# Antibody Fv designs against the PpiC domain of PrsA 1

The target is the PpiC domain of foldase protein PrsA 1 from Lactiplantibacillus plantarum.

Target sequence: EPKVTVQHILVAKSATADKVLDALKKDSSQANFTKLAKKYSTDTTTKNDGGKLSAFDNTNTSYSSKFLTAAFKLKNGEYTTSAVKTSNGYEIIRMIK

Starting Fv, with heavy and light chains each numbered sequentially: VH: EVQLQQSGPELVKPGASVKMSCKASGYTFDDDFSHWVKQKPGQGLEWIGFIIPDTGVTKYNEKFKGKATLTSDKSSSTAYMELSSLTSKDSAVYYCARISDEINAIAYWGQGTTLTVSS VL: DVLMTQTPLSLPVSLGDQASISCRSSQSLKDSYGGYRLEWYLQKPGQSPKLLIYKSSNKLSGVPDRFSGSGSGTDFTLKISRVEAEDLGVYYCFQLVHSPPTFGGGTKLEIK

The predicted pose of the binder on its target:
């Protein structure tokens, strides 16, 4: 199964997700996403590495189906333009490769 | 509110195939994992595999590759499992089950389909 | 495959007793978010499994307060503070972190 590498920002409140999305509208670069992850993400395992996750395929059951579906729809450099609600909070996801 | 309705019991002879169904209501069918689980009489639970109905992506427990085939029909909100080359070892109750997105855990289970393989 | 070992296999109790069921996994159940994705189910005779606890310690809405889950890493516990007749059945732990997802072998809670 094809694998993707993404970066993500996890936040607890939809209002915080809106702030991150507003900033990404102005600058959707990987560098800006990395800054936003360090500033806003509640995922302590990835926030200081730009929100970068290990590569995964679309059958990886450790992620929610909503997360996988959103991630695999993205083309390189694209990000989820609305927050993805999961059991861990609100996710914003950007495709790296 | 979420309901999974499975097809009725099956009594079949060895060597045959069977296709059972799991119809979902009360949620969006196309975004969720549809899991299948086997339970032999008086025994524990064994994961068979899943299908993601929206994409058709499947994953199988290695023990069930070649035995089980998972398909789905988005228009009818129904997942299917076909079991082939049946033997008495396939006699069991088979459950379909779905993730609750709110908790990311399997919270919705069908009532089970009893399969009896008898010569 | 991740082995899920439950102890005890059979747990005879009197009504009103405290019950404690252990689940040990052969690998850490830590997910990418830093939590432990371990689920507990109760299956009563003739019924489908019913989810009680998710993410090791979160009680599903509608599950009585006498149930609690705890643990981390590879060691997890389900406790019932005062067993009632409706609690009898087989308890299973389950992991959905590693492929393939696997169940524990079950713990039968039954009357002495």
């Amino acid at each position: 199964e094809p694998k993707v590498t993404v970066q993500h920002i996890l936040v607890a409140k939809s209002a915080t997700a809106d702030k991150v999305l507003d900033a990404l509208k102005k600058d959707s670069s990987q560098a800006n996403f990395t800054k936003l992850a360090k500033k806003y993400s509640t995922d302590t395992t990835t926030k200081n590495d730009g929100g970068k996750l290990s590569a995964f395929d679309n059958t990886n059951t450790s992620y929610s189906s909503k997360f996988l579906t959103a991630a695999f729809k993205l083309k390189n450099g694209e990000y989820t333009t609305s927050a993805v609600k999961t059991s861990n909070g609100y996710e914003i996801i950007r495709m790296i490769k | 509110e979420v309901q999974l309705q499975q097809s009725g019991p099956e009594l079949v002879k060895p060597g045959a195939s069977v296709k059972m169904s799991c119809k979902a209501s009360g949620y969006t069918f196309d975004d969720d994992f549809s899991h299948w689980v086997k339970q032999k009489p008086g025994q524990g639970l064994e994961w068979i595999g899943f299908i993601i109905p929206d994409t058709g992506v499947t994953k199988y427990n290695e023990k069930f590759k070649g035995k089980a085939t998972l398909t789905s029909d988005k228009s009818s909100s129904t997942a299917y499992m076909e079991l082939s080359s049946l033997t008495s070892k396939d006699s069991a109750v088979y459950y379909c089950a779905r993730i609750s997105d709110e908790i990311n855990a399997i919270a919705y289970w069908g009532q089970g389909t009893t399969l009896t393989v008898s010569s | 495959d991740v082995l899920m070992t439950q102890t005890p296999l059979s747990l005879p109790v009197s009504l009103g007793d405290q019950a404690s069921i252990s689940c040990r996994s052969s690998q850490s159940l830590k997910d990418s978010y830093g939590g432990y994705r371990l689920e507990w189910y109760l299956q009563k005779p003739g019924q489908s499994p019913k989810l009680l606890i998710y993410k090791s310690s979160n009680k599903l809405s509608g599950v009585p307060d006498r149930f609690s889950g705890s643990g981390s890493g590879t060691d997890f516990t389900l406790k019932i503070s005062r067993v009632e007749a409706e609690d009898l059945g087989v308890y299973y732990c389950f992991q959905l972190v590693h492929s393939p997802p696997t169940f524990g072998g079950g713990t039968k809670l039954e009357i002495k």

All structures and effects on binding described here are computed by structure prediction, not measured in a laboratory.

## Heavy CDR2 and its neighbours

Trial 1 puts serine in place of heavy Phe50, which rests against target Thr59 and Thr61, and histidine in place of heavy Lys59, which hydrogen-bonds to Thr59. Swapped into the starting design, the pair severely impairs predicted binding. No reliable pose emerges, so new contacts are unknown. Shorter side chains may leave this target loop unsupported, and the starting design remains the parent.

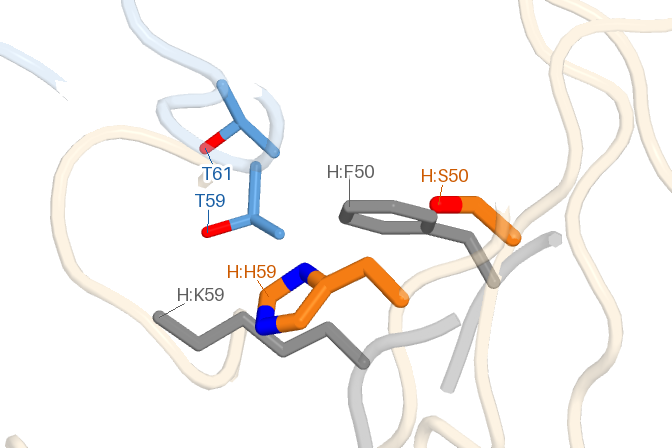
Serine for heavy Phe50 and histidine for heavy Lys59 near target Thr59 and Thr61, with old side chains gray, new ones orange and target residues blue. The close-ups each come from a single predicted structure, whose polar contacts are dashed; the discussion ignores those that don't recur across predictions.

Trial 2 tests leucine in place of heavy Ile52 and aspartate in place of heavy Glu102, which graze target Asn58 and Ser87, respectively. The variant is predicted to bind about equally well. Leu52 meets target Ser65, while Asp102 stays marginal. Both substitutions preserve side-chain character, which may explain the tolerance; neither is kept.

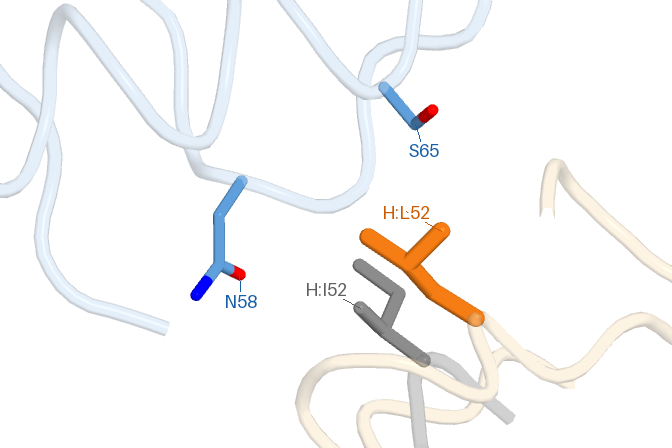
Leucine for heavy Ile52, with target Asn58 and Ser65.

Trial 3 introduces arginine in place of heavy Lys59, the partner of target Thr59, and phenylalanine in place of light Pro101, which has no stable contact. Should the binder carry both, its predicted affinity falls. Arg59 retains the hydrogen bond and adds a salt bridge to target Asp57. Phe101 meets target Thr61 as light Leu96 loses its packing there, so crowding may outweigh the new bridge. The parent stands.

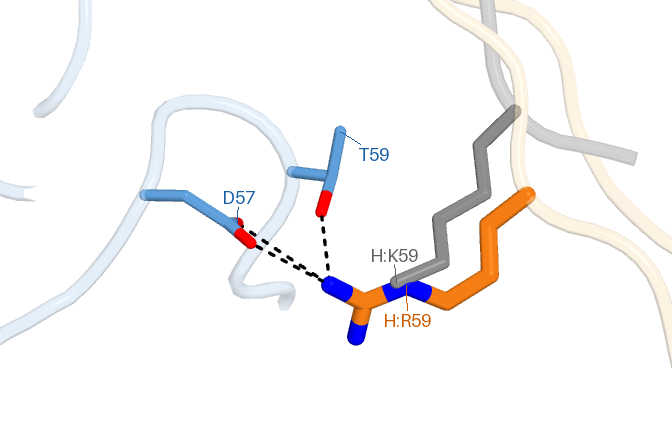
Arginine for heavy Lys59, with target Asp57 and Thr59.

## The CDR1 loops and nearby positions

Trial 4 places asparagine in place of light Gly35, which makes no lasting contact with the target. Predicted binding improves, and the variant becomes the parent. Asn35 only brushes target Asn88, but heavy Ile52 and Thr55 gain contact with helical target residues Ser65 and Thr69, while light Lys55 loses its bond to Asn88. Replacing a flexible glycine may reshape the loop and shift the pose.

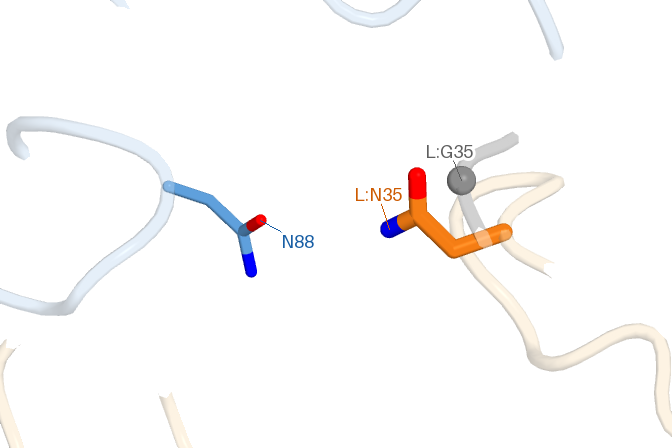
Asparagine for light Gly35, with target Asn88.

Trial 5 combines leucine in place of heavy Asp31, asparagine in place of heavy Val57 and asparagine in place of light Asp31. Heavy Asp31 bonds through its backbone to target Ser65, Val57 lies against target Asn58, and light Asp31 skims target Ser62. Modelled binding strengthens, and all three are carried forward. Leu31 has no consistent contact, both asparagines touch only lightly, and the recent contacts of heavy Ile52 and Thr55 disappear. The contacts do not explain this gain.

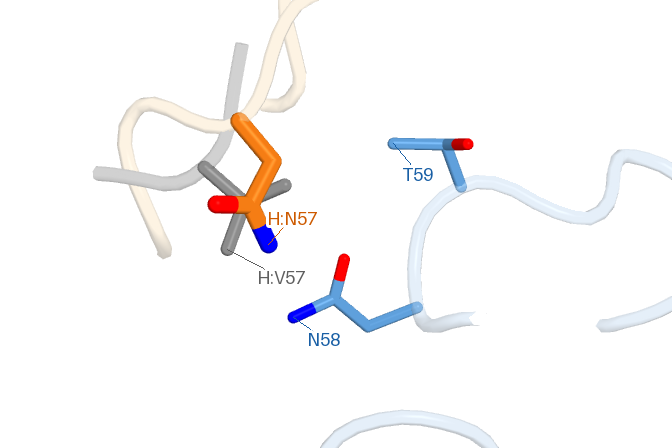
Asparagine for heavy Val57, with target Asn58 and Thr59.

Trial 6 has tyrosine in place of heavy Asp32, which hydrogen-bonds to the side chain and backbone of target Ser65, and glutamate in place of heavy Asp101, which forms a salt bridge with target Lys66. Swapped into the parent, these sharply weaken predicted binding and are dropped. Tyr32 loses the hydrogen bonds, and Glu101 touches Lys66 without the bridge. This helix probably suits short carboxylates, although the two effects cannot be separated.

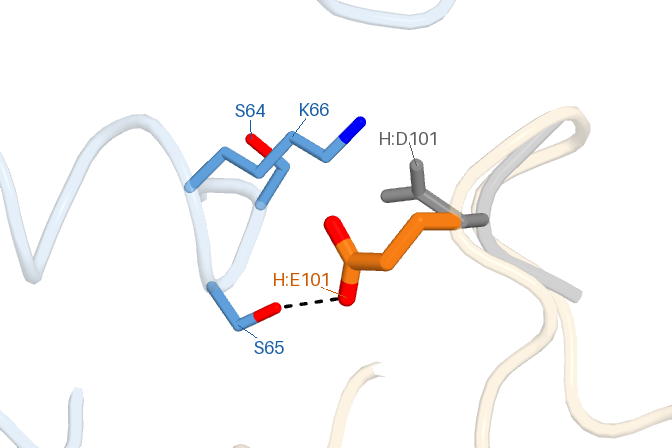
Glutamate for heavy Asp101, with target Ser64, Ser65 and Lys66.

Trial 7 tests proline in place of heavy Phe29, which has no regular target contact, and leucine in place of light Gly34, which grazes target Thr45. The variant is predicted to bind better and becomes the parent. Pro29 remains out of contact, while Leu34 settles against target Asn88. Light Asn31 gains a hydrogen bond to target Ser62, and light Tyr33 trades packing at target Leu10 and Asn88 for His8 and Leu53. Light CDR1 may be better seated, but neither substitution is tested alone.

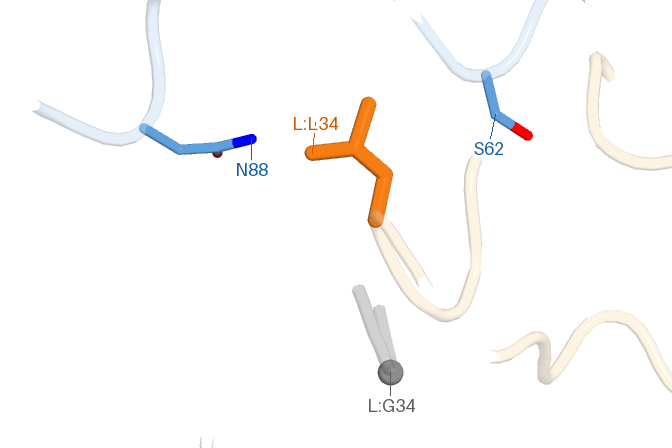
Leucine for light Gly34, with target Ser62 and Asn88 and the earlier binder overlaid on the new pose.

## Positions at the interface edge

Trial 8 introduces isoleucine in place of heavy Ser34, which makes no stable contact, and valine in place of heavy Ile103, which skims target Ser87. With both, the binder's expected affinity falls steeply, so the parent stands. Their own contacts are unchanged, yet the bridge from heavy Asp101 to target Lys66 and the bond from light Tyr33 to target Asn88 vanish. Altered packing within the antibody may displace these loops.

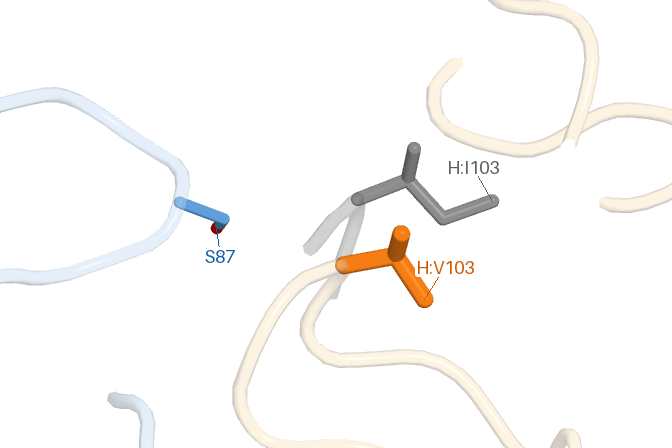
Valine for heavy Ile103, with target Ser87.

Trial 9 puts tyrosine in place of heavy Asp30, which has no lasting target contact. Predicted binding suffers, and the substitution is dropped. Tyr30 also stays clear of the target, but heavy Lys59 loses its hydrogen bond to target Thr59, and light Tyr33 loses its packing with Leu53 and its bond to Asn88. The effect appears indirect, perhaps a shift of the whole pose.

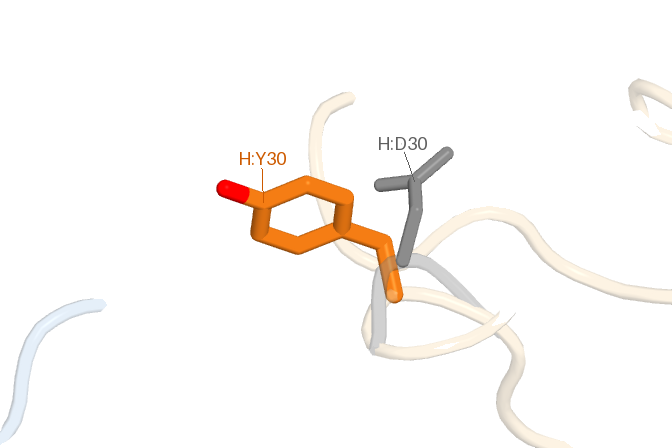
Tyrosine for heavy Asp30, with no target residue near enough to be drawn.

Trial 10 pairs aspartate in place of heavy Glu102, at the fringe of target Ser87, with glycine in place of light Ser56, which makes no steady contact. Modelled binding remains comparable, and the parent stays. The contacts are also unchanged, suggesting that neither side chain contributes much.

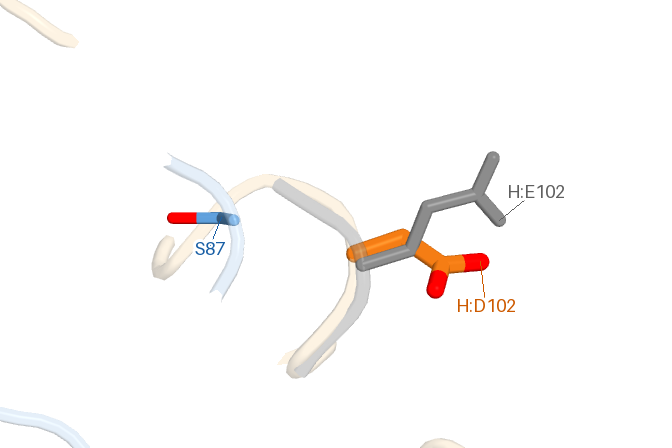
Aspartate for heavy Glu102, with target Ser87.

## Light CDR1 and heavy CDR3

Trial 11 combines tyrosine in place of the non-contacting heavy Asp30 with leucine in place of light Tyr33. Tyr33 nestles among target His8, Leu53, Ser62 and Tyr63 and hydrogen-bonds to Asn88 and Glu91. Swapped into the parent, the pair greatly impairs predicted binding and is discarded. Leu33 keeps only the contact with Tyr63. The decline exceeds that for Tyr30 alone, which points to the missing ring and hydroxyl.

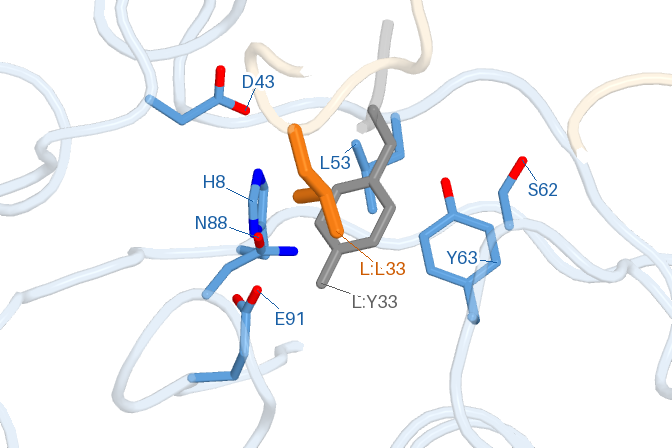
Leucine for light Tyr33, with target His8, Asp43, Leu53, Ser62, Tyr63, Asn88 and Glu91.

Trial 12 tests serine in place of heavy Glu102, which lightly touches target Ser87. The variant is predicted to bind about equally well and is not adopted. Ser102 is similarly peripheral, so negative charge seems unnecessary here. Light Tyr33 loses its bond to target Asn88, suggesting that this bond alone is not decisive.

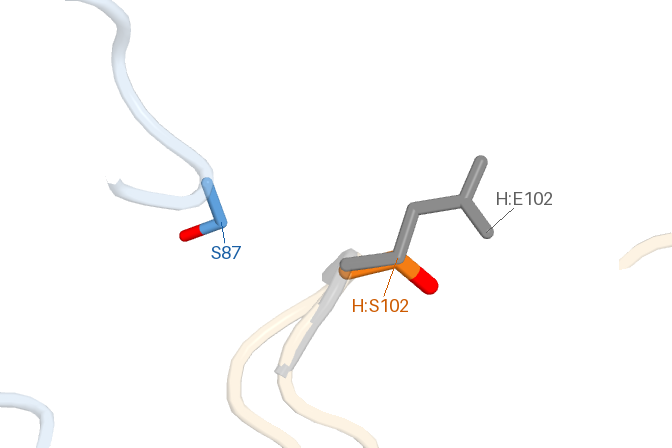
Serine for heavy Glu102, with target Ser87.

Trial 13 puts glutamate in place of light Arg37, which hydrogen-bonds to the backbone of target Thr61. Should the binder carry it, predicted affinity drops sharply, and the parent is retained. Glu37 makes no stable contact, and light Lys55 loses its bond to target Ser87. Arginine can donate a hydrogen bond to a backbone carbonyl, whereas the shorter, negative glutamate cannot, which probably accounts for much of the loss.

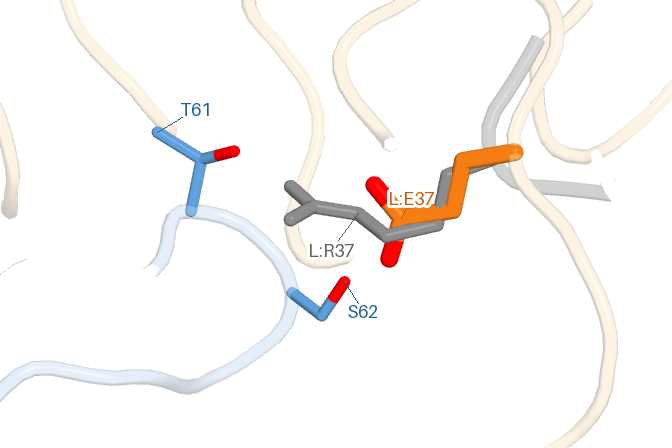
Glutamate for light Arg37, with target Thr61 and Ser62.

Trial 14 again has glutamate in place of light Arg37, the partner of target Thr61, now with leucine in place of light Ser32, whose backbone bonds to target Thr45. Predicted binding suffers badly, and neither is kept. Leu32 meets target Tyr63 but gives up the Thr45 bond, and Glu37 again loses contact. Glu37 alone produces a large decline, so leucine's own effect is unclear.

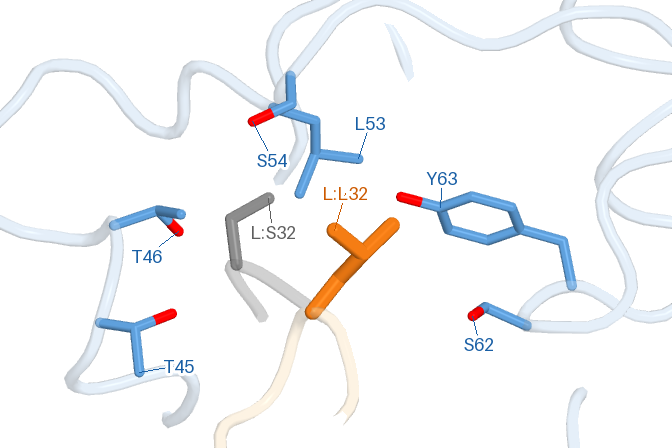
Leucine for light Ser32, with target Thr45, Thr46, Leu53, Ser54, Ser62 and Tyr63.

Trial 15 combines tyrosine in place of heavy Asp30, aspartate in place of heavy Glu102 and glutamate in place of light Ser32. Of these, only Ser32 engages the target firmly, at Thr45. Modelled binding deteriorates, and the parent stands. Glu32 keeps that backbone bond, touches target Leu53 and hydrogen-bonds to Ser54, while light Tyr33 loses Leu53 and its bond to Asn88. The new contacts apparently fail to offset the cost of Tyr30.

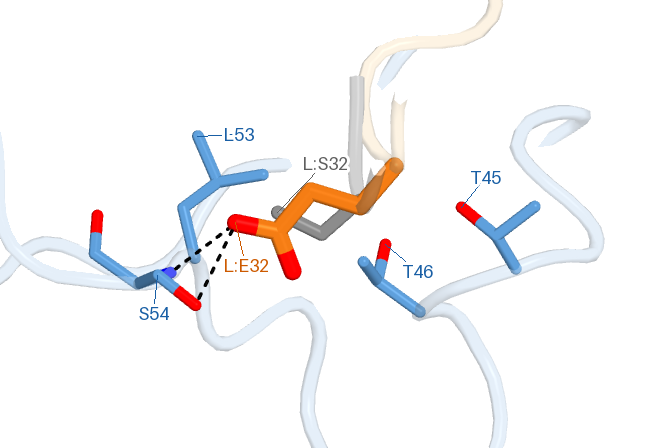
Glutamate for light Ser32, with target Thr45, Thr46, Leu53 and Ser54.

Trial 16 introduces tyrosine in place of heavy Asp54, which grazes target Ser65, and phenylalanine in place of light Tyr33, which contacts the pocket at target His8 and bonds to Asn88 and Glu91. Swapped into the parent, they markedly reduce predicted binding and are dropped. Phe33 lies against target His8, Leu10 and Tyr63 but makes no hydrogen bonds, and Tyr54 has no steady contact. The missing hydroxyl is a likely cause, though Tyr54 may contribute.

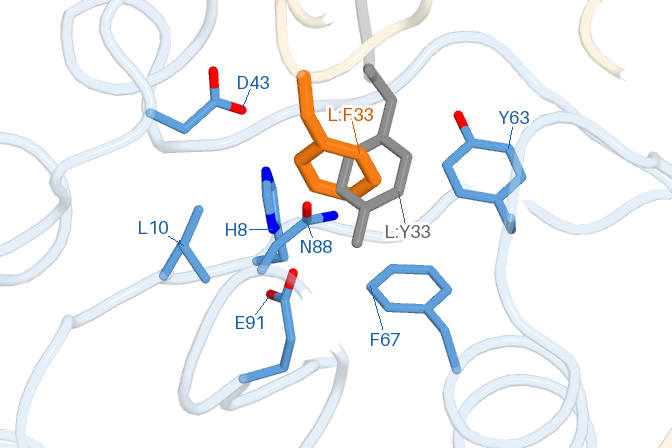
Phenylalanine for light Tyr33, with target His8, Leu10, Asp43, Tyr63, Phe67, Asn88 and Glu91.

## Light CDR3 and adjoining loops

Trial 17 tests aspartate in place of heavy Glu102, glutamate in place of light Ser32 and phenylalanine in place of light Pro101. Ser32 bonds to target Thr45, while Glu102 and Pro101 skim Ser87 and Thr61, respectively. The variant is predicted to bind worse and is set aside. Glu32 again reaches target Leu53 and Ser54, and Phe101 meets Thr61, but light Tyr33 loses Leu53 and heavy Lys59 loses its packing with Thr59. The larger side chains may displace established contacts.

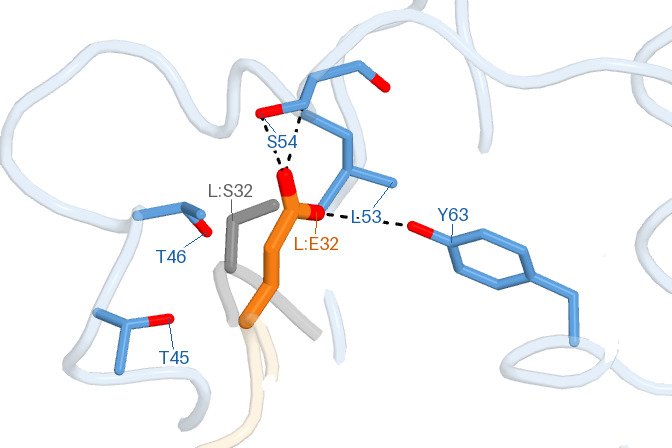
Glutamate for light Ser32, with target Thr45, Thr46, Leu53, Ser54 and Tyr63.

Trial 18 pairs glutamate in place of heavy Asp101, the salt-bridge partner of target Lys66, with tyrosine in place of light Leu96, whose backbone bonds to target Thr61. With both, expected affinity falls, and the parent stays. Tyr96 keeps the bond and adds packing, but Glu101 makes only glancing contacts, and light Lys55 loses its bonds to target Ser87 and Asn88. As in trial 6, the longer acid seems poorly placed to bridge to Lys66.

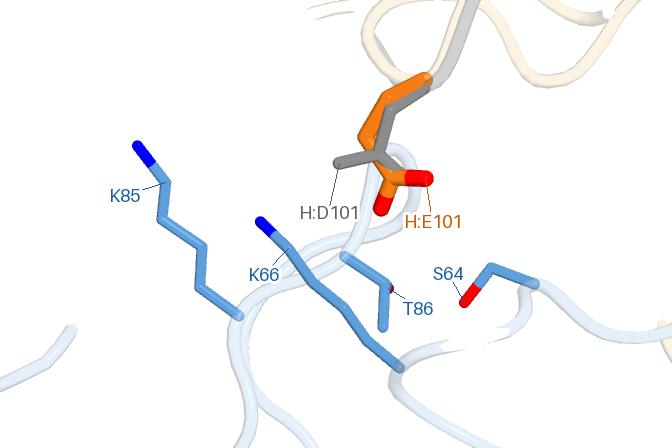
Glutamate for heavy Asp101, with target Ser64, Lys66, Lys85 and Thr86.

## The resulting interface

The best design comes from trial 7 and carries heavy Pro29, Leu31 and Asn57 with light Asn31, Leu34 and Asn35. It is predicted to bind far better than the start, with a confidently modelled interface.

Final Fv: VH: EVQLQQSGPELVKPGASVKMSCKASGYTPDLDFSHWVKQKPGQGLEWIGFIIPDTGNTKYNEKFKGKATLTSDKSSSTAYMELSSLTSKDSAVYYCARISDEINAIAYWGQGTTLTVSS VL: DVLMTQTPLSLPVSLGDQASISCRSSQSLKNSYLNYRLEWYLQKPGQSPKLLIYKSSNKLSGVPDRFSGSGSGTDFTLKISRVEAEDLGVYYCFQLVHSPPTFGGGTKLEIK

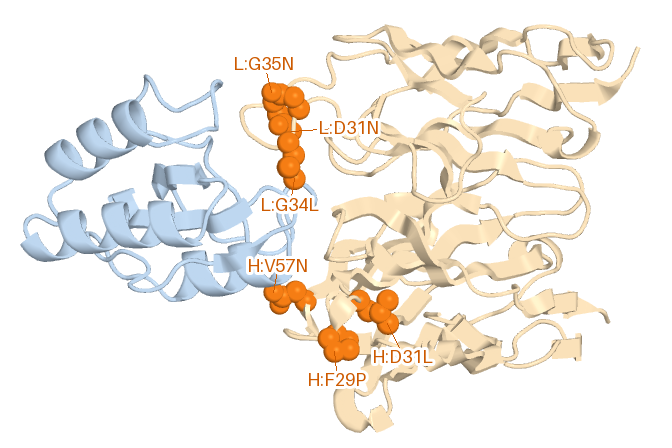
The whole final complex, with the target pale blue, the binder pale orange and side chains that differ from the start as orange spheres.

The predictions favor tyrosine at light position 33, its ring among target His8, Leu53, Ser62 and Tyr63 and its hydroxyl near Asn88 and Glu91. Around it, light Leu34 covers target Asn88, while light Asn31, the Ser32 backbone and Lys55 bond to target Ser62, Thr45 and the Ser87–Asn88 loop, respectively.

Along the target loop at Thr59 and Thr61, they favor hydrogen-bond donors at light Arg37 and heavy Lys59, aromatic packing from heavy Phe33 and Phe50, and the backbone bond from light Leu96. At the helix bearing target Ser65 and Lys66, they favor short aspartates at heavy positions 32 and 101. Several of these preferences rest on combined substitutions.

Heavy position 102 tolerates glutamate, aspartate or serine. The predictions argue against glutamate at light position 37, tyrosine at heavy position 30, and the pairing of heavy Ile34 with Val103. They also disfavor designs that add contacts while disturbing those already holding the target.